A binder for this site has to cover a mostly helical surface where alanine, valine and leucine lie among charged side chains, many of them glutamates. Burying nonpolar surface is generally rewarding, but taking water away from a carboxylate is costly unless a new partner replaces it. The target is a chromosome segregation ATPase from Spongiibacteraceae, possibly a single domain of it, and the binder is a nanobody.

Target sequence: MMSTKQNFNDMIEKLREQRDDINVKIHLANMEVRDEWQELEQKWGQLVDKTKHLNKEVEPTVESVHAAISLLGEEIKEGYCKVKRAL

Starting nanobody: DVQLVESGGGLVQPGGSLRLSCAASGFTFSRSVMGWFRQAPGKEREFIGAIGLNSGATWYAYSEKGRFTISRDNSKNTLYLQMNSLRPEDTAVYYCAAEDYRTYGSGYFNYWGQGTLVTVSS

In silico complex, binder last:
């Protein structure tokens, strides 16, 4: 399944909503969940940066780059679901 | 030392099927995005598709049109490519590749196998 730049923006906004919900409660989490959250925050930063590069069209738009960004988004989505259940 | 070793290549008749394997070591396989590429004689290396971590999410190049399936078994540190309805145009060296998110690499896939040859004879 292929994604467009519009689909990446939609993915980012959906993930941002989940991220904002977690930020409200993450201070209540135990150490293991907070450690997982820090790892997800690093991946979130990478996703935002990579999506900005696509929007600027500074780098070549090859299918492997689109795939990597889409799969990183799915990884973050799964991670957010896991953290939410532990809160 | 990261190692990716492809196997399962060989000679197959048009319309046939073949499953390639990629044995991985030297990194945390379950935390890496894995991909398949191929290179036909005289052509540029072509992206086939990639698979995410534990969710099984996949992304396939537009040109594959549903004939290929990527899967992984994290307990065996092994990546698979199932190829169906093979055509002479699928003749190529097939490469397994892995991302390293810690090192922001050009082209996203920093680790590569040596490849396995698939020949589809007409």
């Amino acid at each position: 399944m292929m994604s467009t730049k519009q689909n990446f923006n939609d993915m980012i906004e959906k993930l941002r909503e989940q991220r904002d919900d977690i930020n409200v409660k993450i201070h209540l989490a135990n150490m293991e969940v907070r450690d997982e959250w820090q790892e997800l925050e690093q991946k979130w930063g990478q996703l935002v940066d990579k999506t900005k590069h696509l929007n600027k069209e500074v780098e070549p738009t090859v299918e492997s780059v689109h795939a990597a960004i889409s799969l990183l988004g799915e990884e973050i989505k799964e991670g957010y679901c896991k953290v939410k259940r532990a809160l | 030392d990261v190692q990716l070793v492809e196997s399962g290549g060989g000679l197959v008749q048009p319309g046939g099927s073949l499953r390639l394997s990629c044995a991985a070591s030297g990194f945390t396989f379950s935390r890496s995005v894995m991909g398949w590429f191929r290179q036909a004689p005289g052509k540029e290396r072509e992206f086939i598709g990639a698979i995410g971590l534990n969710s099984g999410a996949t992304w396939y190049a537009y040109s594959e049109k549903g004939r290929f399936t990527i899967s992984r078994d994290n307990s065996k540190n092994t990546l698979y490519l199932q190829m169906n309805s093979l055509r002479p145009e699928d003749t190529a060296v097939y490469y397994c590749a892995a991302e390293d998110y810690r090192t922001y690499g050009s082209g996203y896939f920093n680790y590569w196998g040596q490849g396995t040859l698939v020949t589809v004879s007409s």

All structures and binding effects here are computed and await experimental confirmation. Numbering runs sequentially along each chain, not by an antibody scheme. Each mutant is built on and compared with the reference, the best design so far. Swapped residues are always the binder's, and the partners they touch are the target's.

## Mutant 1

Leu53Gly in CDR2 accompanies Phe109Tyr in CDR3. Leu53 only grazes target Glu75, as Phe109 does Ser64. The takeaway for this pair: predicted binding improves, and it becomes the reference.

Gly53 still grazes Glu75 and Tyr109 has no stable partner, but binder Asn54 now rests against Glu75 and hydrogen-bonds to it. Glycine may let the loop settle around that glutamate, though neither swap is tested alone.

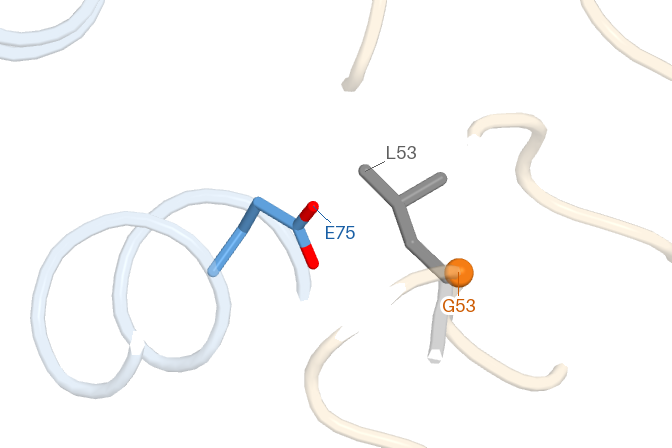
Leu53Gly beside target Glu75, with the old side chain gray, the new one orange and target residues blue. Each close-up shows one of several predicted models, with close polar atoms joined by dashes; only those that persist from model to model count as bonds in the text.

## Mutant 2

Ile51Asn and Trp59Val both alter CDR2, where Ile51 brushes target Leu71 and Trp59 lies against His66 and Ala67. Per the model, binding moves downward from the reference.

Asn51 remains marginal, while Val59 meets Ala67 and Leu71 but leaves His66. Valine probably cannot replace the broad indole face, and asparagine may unsettle the loop's base.

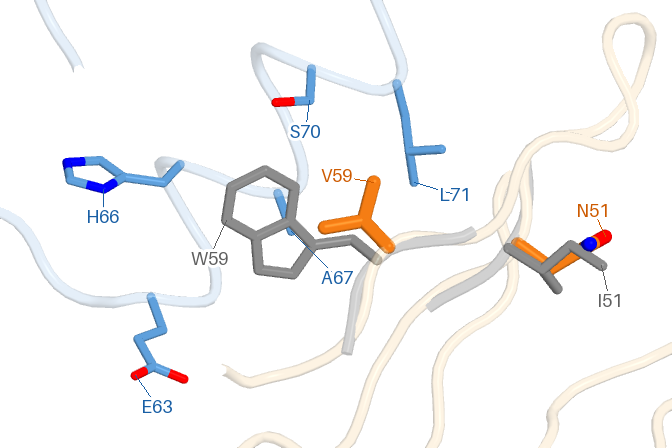
Trp59Val and Ile51Asn with target His66, Ala67 and Leu71.

## Mutant 3

Val33Trp enlarges a CDR1 residue that skims target Leu71. Ser55Asn replaces a CDR2 serine that touches Glu74 and bonds through its backbone to Glu75. This form is predicted to grip the target less tightly.

Trp33 reaches Ala68, Leu71, Leu72 and Glu75, but Asn55 moves to Glu78 and binder Asn54 releases Glu75. The added surface apparently fails to repay the disrupted CDR2 hydrogen bonds.

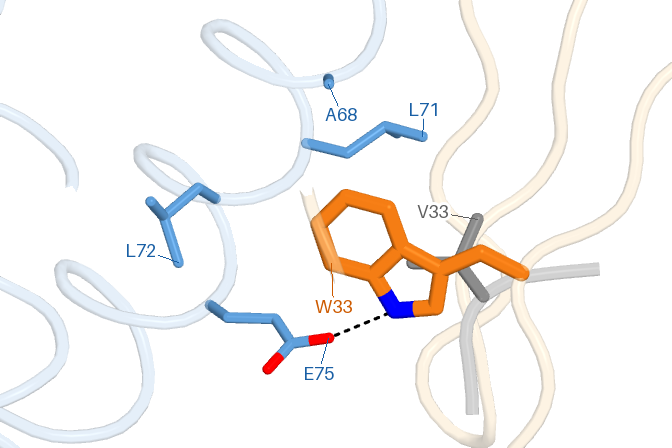
Val33Trp with target Ala68, Leu71, Leu72 and Glu75.

## Mutant 4

Glu99Leu and Ser106Ile make CDR3 more hydrophobic. Glu99 has no lasting partner, and Ser106 lightly touches target Lys50 and Ala68. Versus the reference, this variant is predicted to be the stronger binder, and both swaps carry forward.

The pose shifts: Leu99 sits on Ala68, Ile106 holds no contact, and binder Val33, Phe37 and Gly53 engage target Leu71, Ser64 and Glu75, respectively. Replacing a carboxylate with leucine beside a nonpolar patch plausibly helps, though the swaps are not separated.

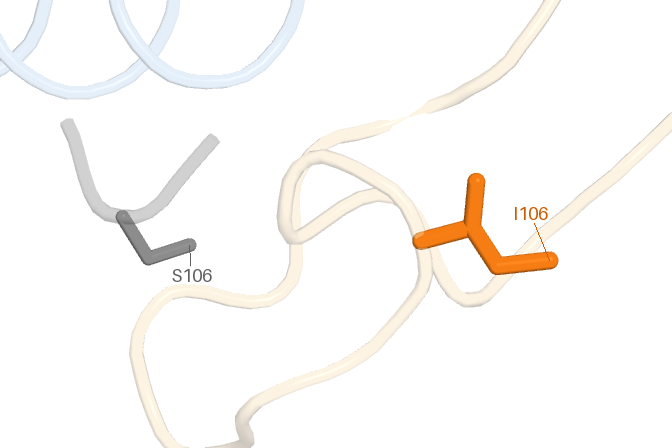
Ser106Ile, with the old binder laid onto the new pose and no target residue close enough to draw.

## Mutant 5

Ser55Thr comes with Gly107Phe in CDR3. Ser55 now touches target Glu74 and hydrogen-bonds to Glu75 through backbone and side chain, while Gly107 skims Ser64, Val65 and Ala68. The pair is computed to be unfavorable for binding.

Thr55 preserves the serine's contacts, Phe107 finds no steady partner, and binder Ala57 leaves target Glu74. Extra bulk may nudge the loops, but the contacts give no clear cause.

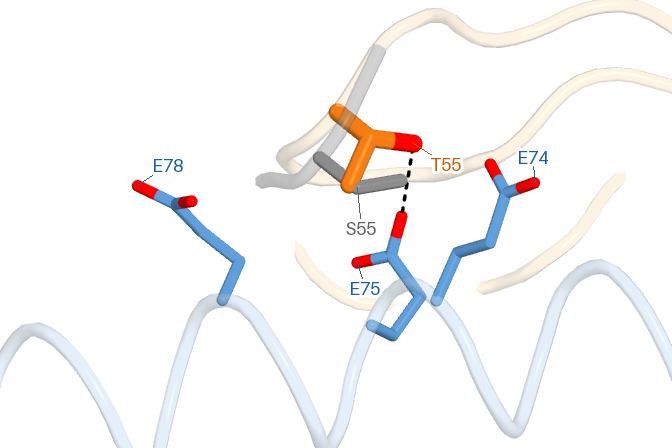
Ser55Thr with target Glu74, Glu75 and Glu78.

## Mutant 6

Ala50Trp and Asn54Thr change CDR2. Ala50 just reaches target Leu71, and the Asn54 backbone bonds to Glu75. The takeaway here: predicted binding deteriorates sharply.

Trp50 covers Ala67, Ala68 and Leu71 and bonds to the Ser64 backbone, while Thr54 keeps the Glu75 bond. However, binder Ser55, Ala57 and Trp59 all lose some packing, suggesting that the indole wedges its neighbors away.

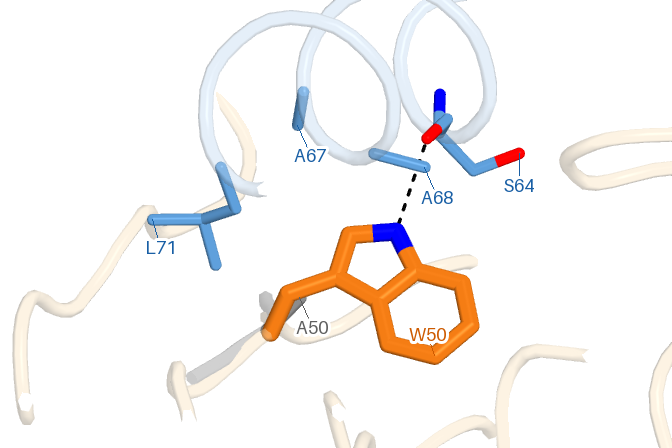
Ala50Trp with target Ser64, Ala67, Ala68 and Leu71.

## Mutant 7

Ser55Arg replaces the serine at target Glu74 and Glu75. Tyr108Leu replaces a CDR3 ring lying across Lys50, Val65 and Ile69. Per the model, binding moves steeply downward.

Arg55 trades the serine's contacts for a salt bridge with Glu78, and Leu108 misses Ile69. A likely exposed ion pair seems poor compensation for the lost hydrogen bonds and aromatic surface.

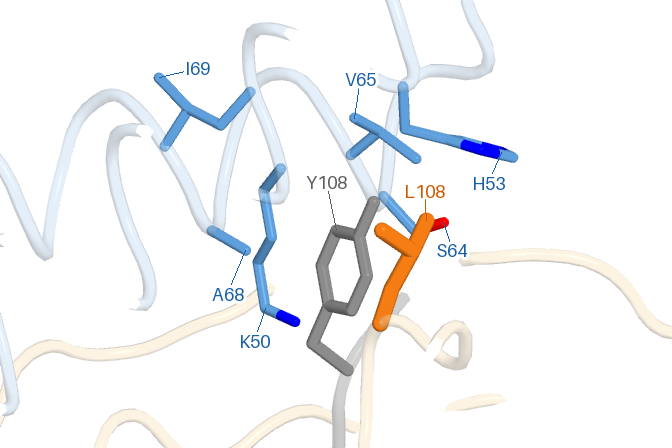
Tyr108Leu with target Lys50, Val65 and Ile69.

## Mutant 8

Gly53Leu restores the starting leucine where the glycine backbone bonds to target Glu75. Tyr108Ser removes the ring from Lys50, Val65 and Ile69. This form is expected to grip far less tightly.

Leu53 touches Glu75 without that bond, Ser108 merely grazes Val65, and binder Ser55 and Ala57 lose packing. Both loops probably suffer.

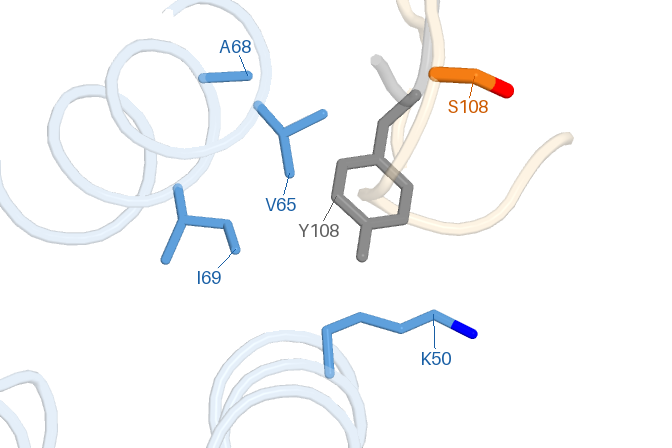
Tyr108Ser with target Lys50, Val65, Ala68 and Ile69.

## Mutant 9

Gly52His and Ala57Val enlarge small CDR2 residues. Gly52 brushes target Leu71 and Glu75, and Ala57 rests on Glu74. Versus the reference, this variant is modelled as much the weaker binder.

No reliable pose emerges, so its contacts cannot be read. Crowding between loop and helix is only a guess.

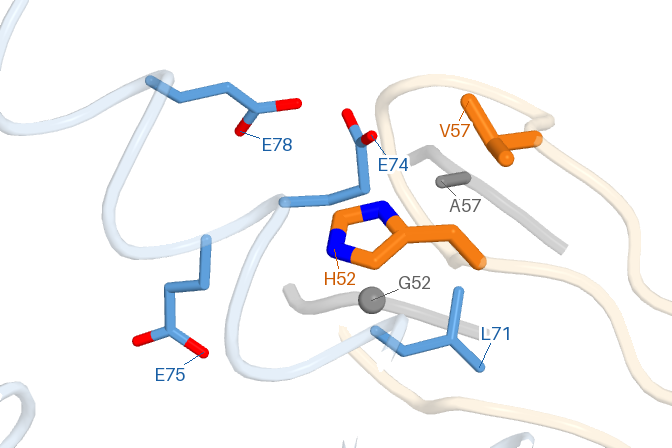
Gly52His and Ala57Val with target Leu71, Glu74, Glu75 and Glu78.

## Mutant 10

Gly53Leu now accompanies Trp59Tyr. Gly53 bonds to target Glu75, and Trp59 spans Glu63, His66, Ala67 and Leu71. The combination is predicted to be strongly unfavorable for binding.

Tyr59 keeps most of that footprint and hydrogen-bonds to His66. Leu53 again lacks the backbone bond, and binder Ser55 loses its side-chain bond to Glu75. The recurring disturbance suggests that leucine fits this turn poorly.

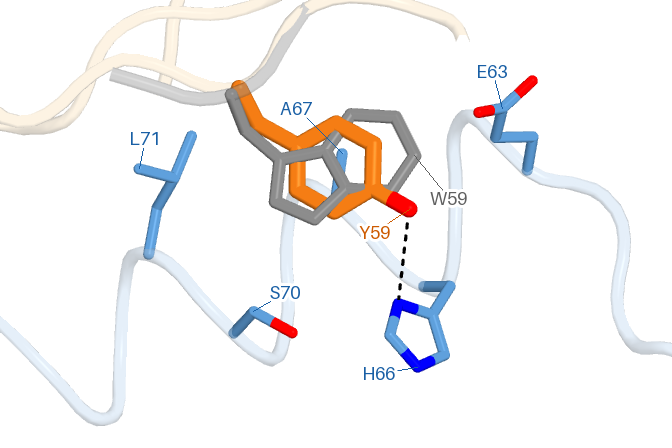
Trp59Tyr with target Glu63, His66, Ala67 and Leu71.

## Mutant 11

Asn54Tyr and Ser55Gly replace neighbors that both hydrogen-bond to target Glu75. The takeaway for these swaps: computed binding deteriorates greatly.

Tyr54 leans on Glu78, and Gly55 makes no lasting contact. Neither now holds Glu75, which probably accounts for much of the loss.

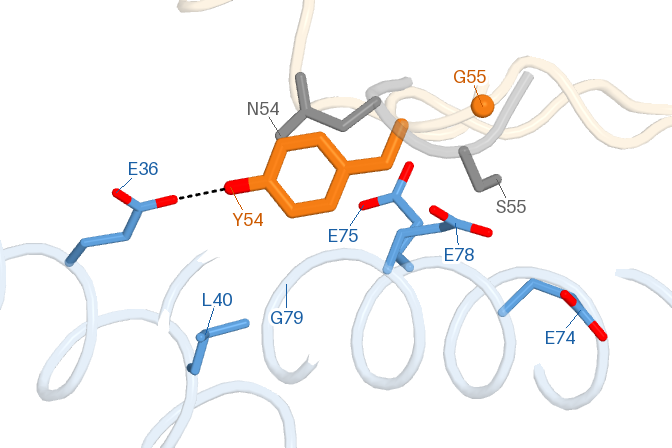
Ser55Gly and Asn54Tyr with target Glu74, Glu75 and Glu78.

## Mutant 12

Leu99Tyr and Tyr109Met alter CDR3. Leu99 sits on target Ala68, while Tyr109 skims Ser64 and Ala68. Per the model, binding falls far below the reference.

Tyr99 still meets Ala68 and Met109 has no stable partner. Binder Tyr104 loses target Asp49 and Lys50, and binder Tyr108 loses Ile69, so the swaps may distort the wider loop.

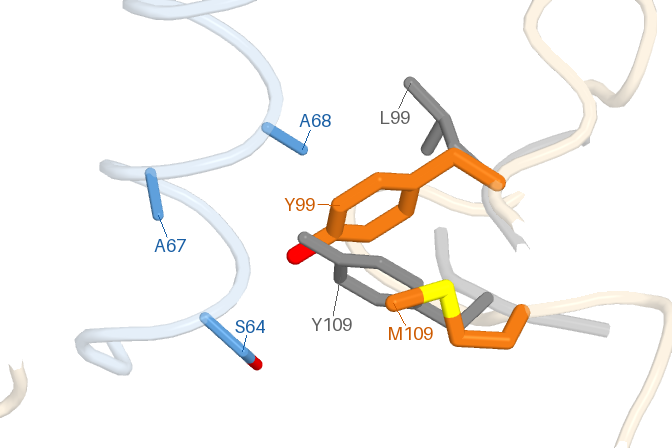
Leu99Tyr and Tyr109Met with target Ser64, Ala67 and Ala68.

## Mutant 13

Thr58Phe in CDR2 joins Arg102Gln in CDR3. Thr58 grazes target Leu71, and Arg102 grazes Gln46. This form is predicted to grip about as tightly, and the reference stays.

Both new side chains remain at the fringe, while gains and losses elsewhere appear to cancel. These positions probably contribute little directly.

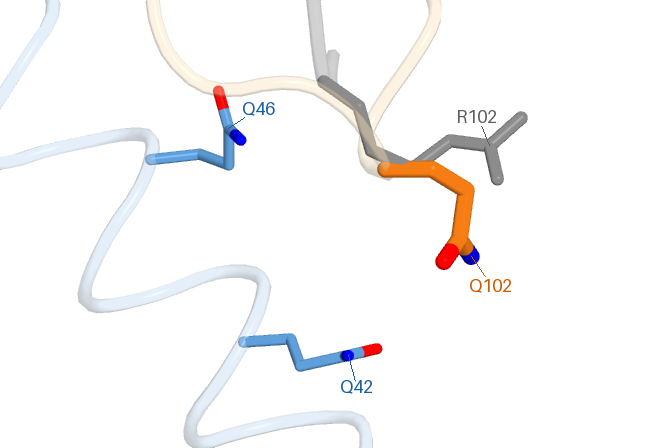
Arg102Gln with target Gln42 and Gln46.

## Mutant 14

Asn54Tyr is paired with Tyr108Ser. The Asn54 backbone bonds to target Glu75, and Tyr108 covers Lys50, Val65 and Ile69. Versus the reference, this variant is expected to be the weaker binder.

Tyr54 keeps the backbone bond, adds a hydrogen bond to Glu36 and lies along Glu75, Glu78 and Gly79. Ser108 scarcely reaches Lys50. Losing the CDR3 ring seems to outweigh the CDR2 gains.

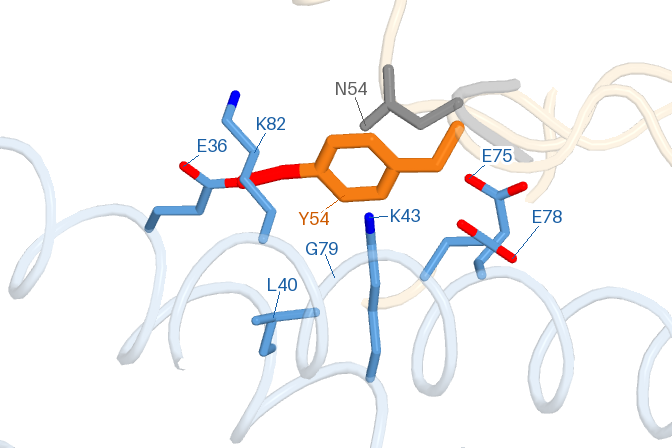
Asn54Tyr with target Glu36, Glu75, Glu78 and Gly79.

## Mutant 15

Ser55Glu changes the serine against target Glu74 and Glu75, and Arg102Tyr the arginine brushing Gln46. The pair is modelled as highly unfavorable for binding.

Glu55 has no steady contact, Tyr102 stays peripheral, and binder Asn54 loses its bond to Glu75. Repulsion between the new carboxylate and the target's glutamates is a likely cause.

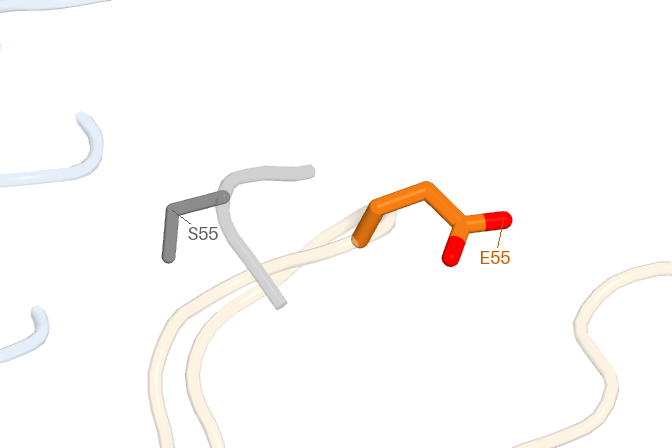
Ser55Glu, with the old binder laid onto the new pose and no target residue near enough to show.

## Mutant 16

Tyr101Leu and Tyr108Ala replace CDR3 rings. Tyr101 touches target Gln46 and Leu72 and bonds through its backbone to Lys50, while Tyr108 covers Lys50, Val65 and Ile69. The takeaway this time: predicted binding deteriorates.

Leu101 meets Lys43 and Leu72 without the Lys50 bond, and Ala108 holds nothing steadily. The smaller side chains presumably leave this surface poorly covered.

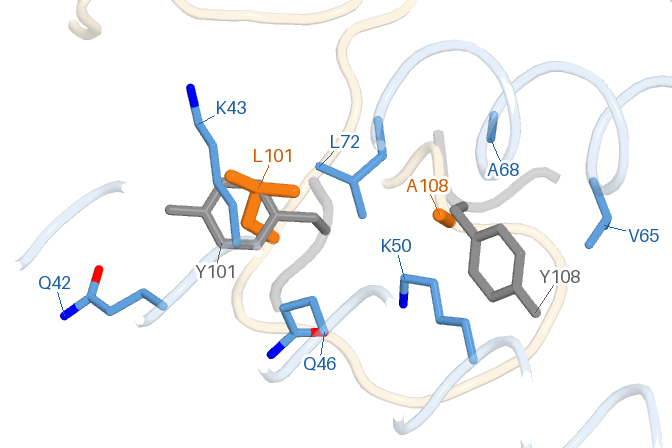
Tyr101Leu and Tyr108Ala with target Lys43, Gln46, Lys50, Val65 and Leu72.

## Mutant 17

Ile106Ser restores the starting serine alongside Gly107Asp. Ile106 has no lasting partner, and Gly107 skims target Ser64, Val65 and Ala68. Per the model, binding moves upward, and this mutant becomes the reference.

Ser106 brushes His53, Leu54, Glu57 and Val65, Asp107 has no stable contact, and binder Tyr109 settles on target Ala68. The contacts explain little, though polar residues may suit a stretch that probably faces water.

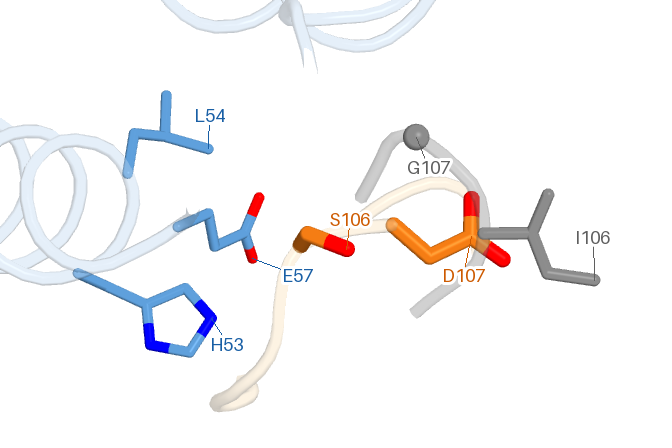
Ile106Ser and Gly107Asp with target His53, Leu54 and Glu57, the old binder laid onto the new pose.

## Mutant 18

Tyr101Trp comes with Tyr108Arg. Tyr101 now touches target Ala68 and Leu72 and hydrogen-bonds to Lys50 and the Ala68 backbone, while Tyr108 rests on Lys50 and Ile69. This form is predicted to grip less tightly.

Trp101 meets Gln42, Lys43, Gln46 and Leu72 without those bonds, and Arg108 lies only against Val65. The missing hydroxyl at 101 and a positive charge near target Lys50 may both contribute.

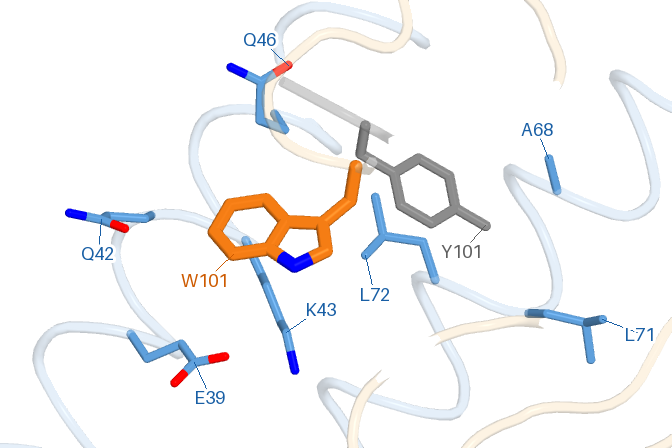
Tyr101Trp with target Gln42, Lys43, Gln46, Ala68 and Leu72.

## The resulting design

Mutant 17 is the best overall, differing from the start by Leu53Gly, Glu99Leu, Gly107Asp and Phe109Tyr. It is predicted to bind far better than the start, with moderate confidence in the modelled interface.

Final nanobody: DVQLVESGGGLVQPGGSLRLSCAASGFTFSRSVMGWFRQAPGKEREFIGAIGGNSGATWYAYSEKGRFTISRDNSKNTLYLQMNSLRPEDTAVYYCAALDYRTYGSDYYNYWGQGTLVTVSS

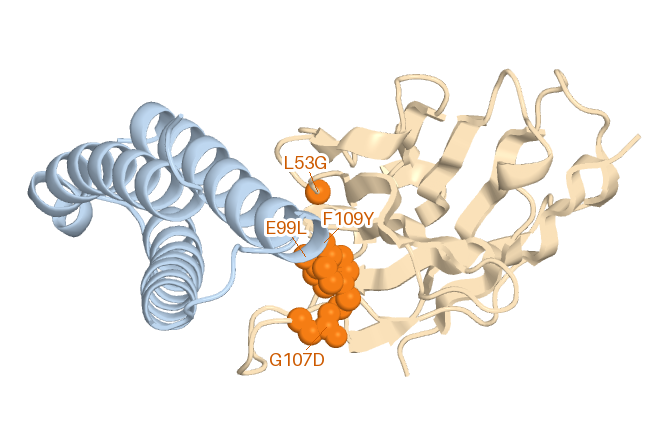
The whole final complex, with the target pale blue, the binder pale orange and side chains that differ from the start as orange spheres.

## What this target wants

At target Glu74 and Glu75, the predictions favor a compact CDR2 turn. Binder Gly53, Asn54 and Ser55 offer backbone hydrogen bonds to Glu75, the serine adds its hydroxyl, and Ala57 fits against Glu74.

Along the target helix from Glu63 to Leu72, they favor hydrophobic and aromatic cover from binder Val33, Trp59, Leu99 and Tyr109, supported by framework Phe37 and Phe47. Tyrosines are also preferred at binder positions 101 and 108, where they link that helix to target Lys50. The polar Ser106 and Asp107 pair suits the loosely engaged part of CDR3.

Because the swaps come in pairs, these individual preferences remain inferences. With that limit, the predictions argue against bulk at binder positions 33, 50, 52 and 53, either charge at 55, and loss of the ring at 108. They favor keeping the hydrogen bonds around target Glu75 over adding new contacts at their expense.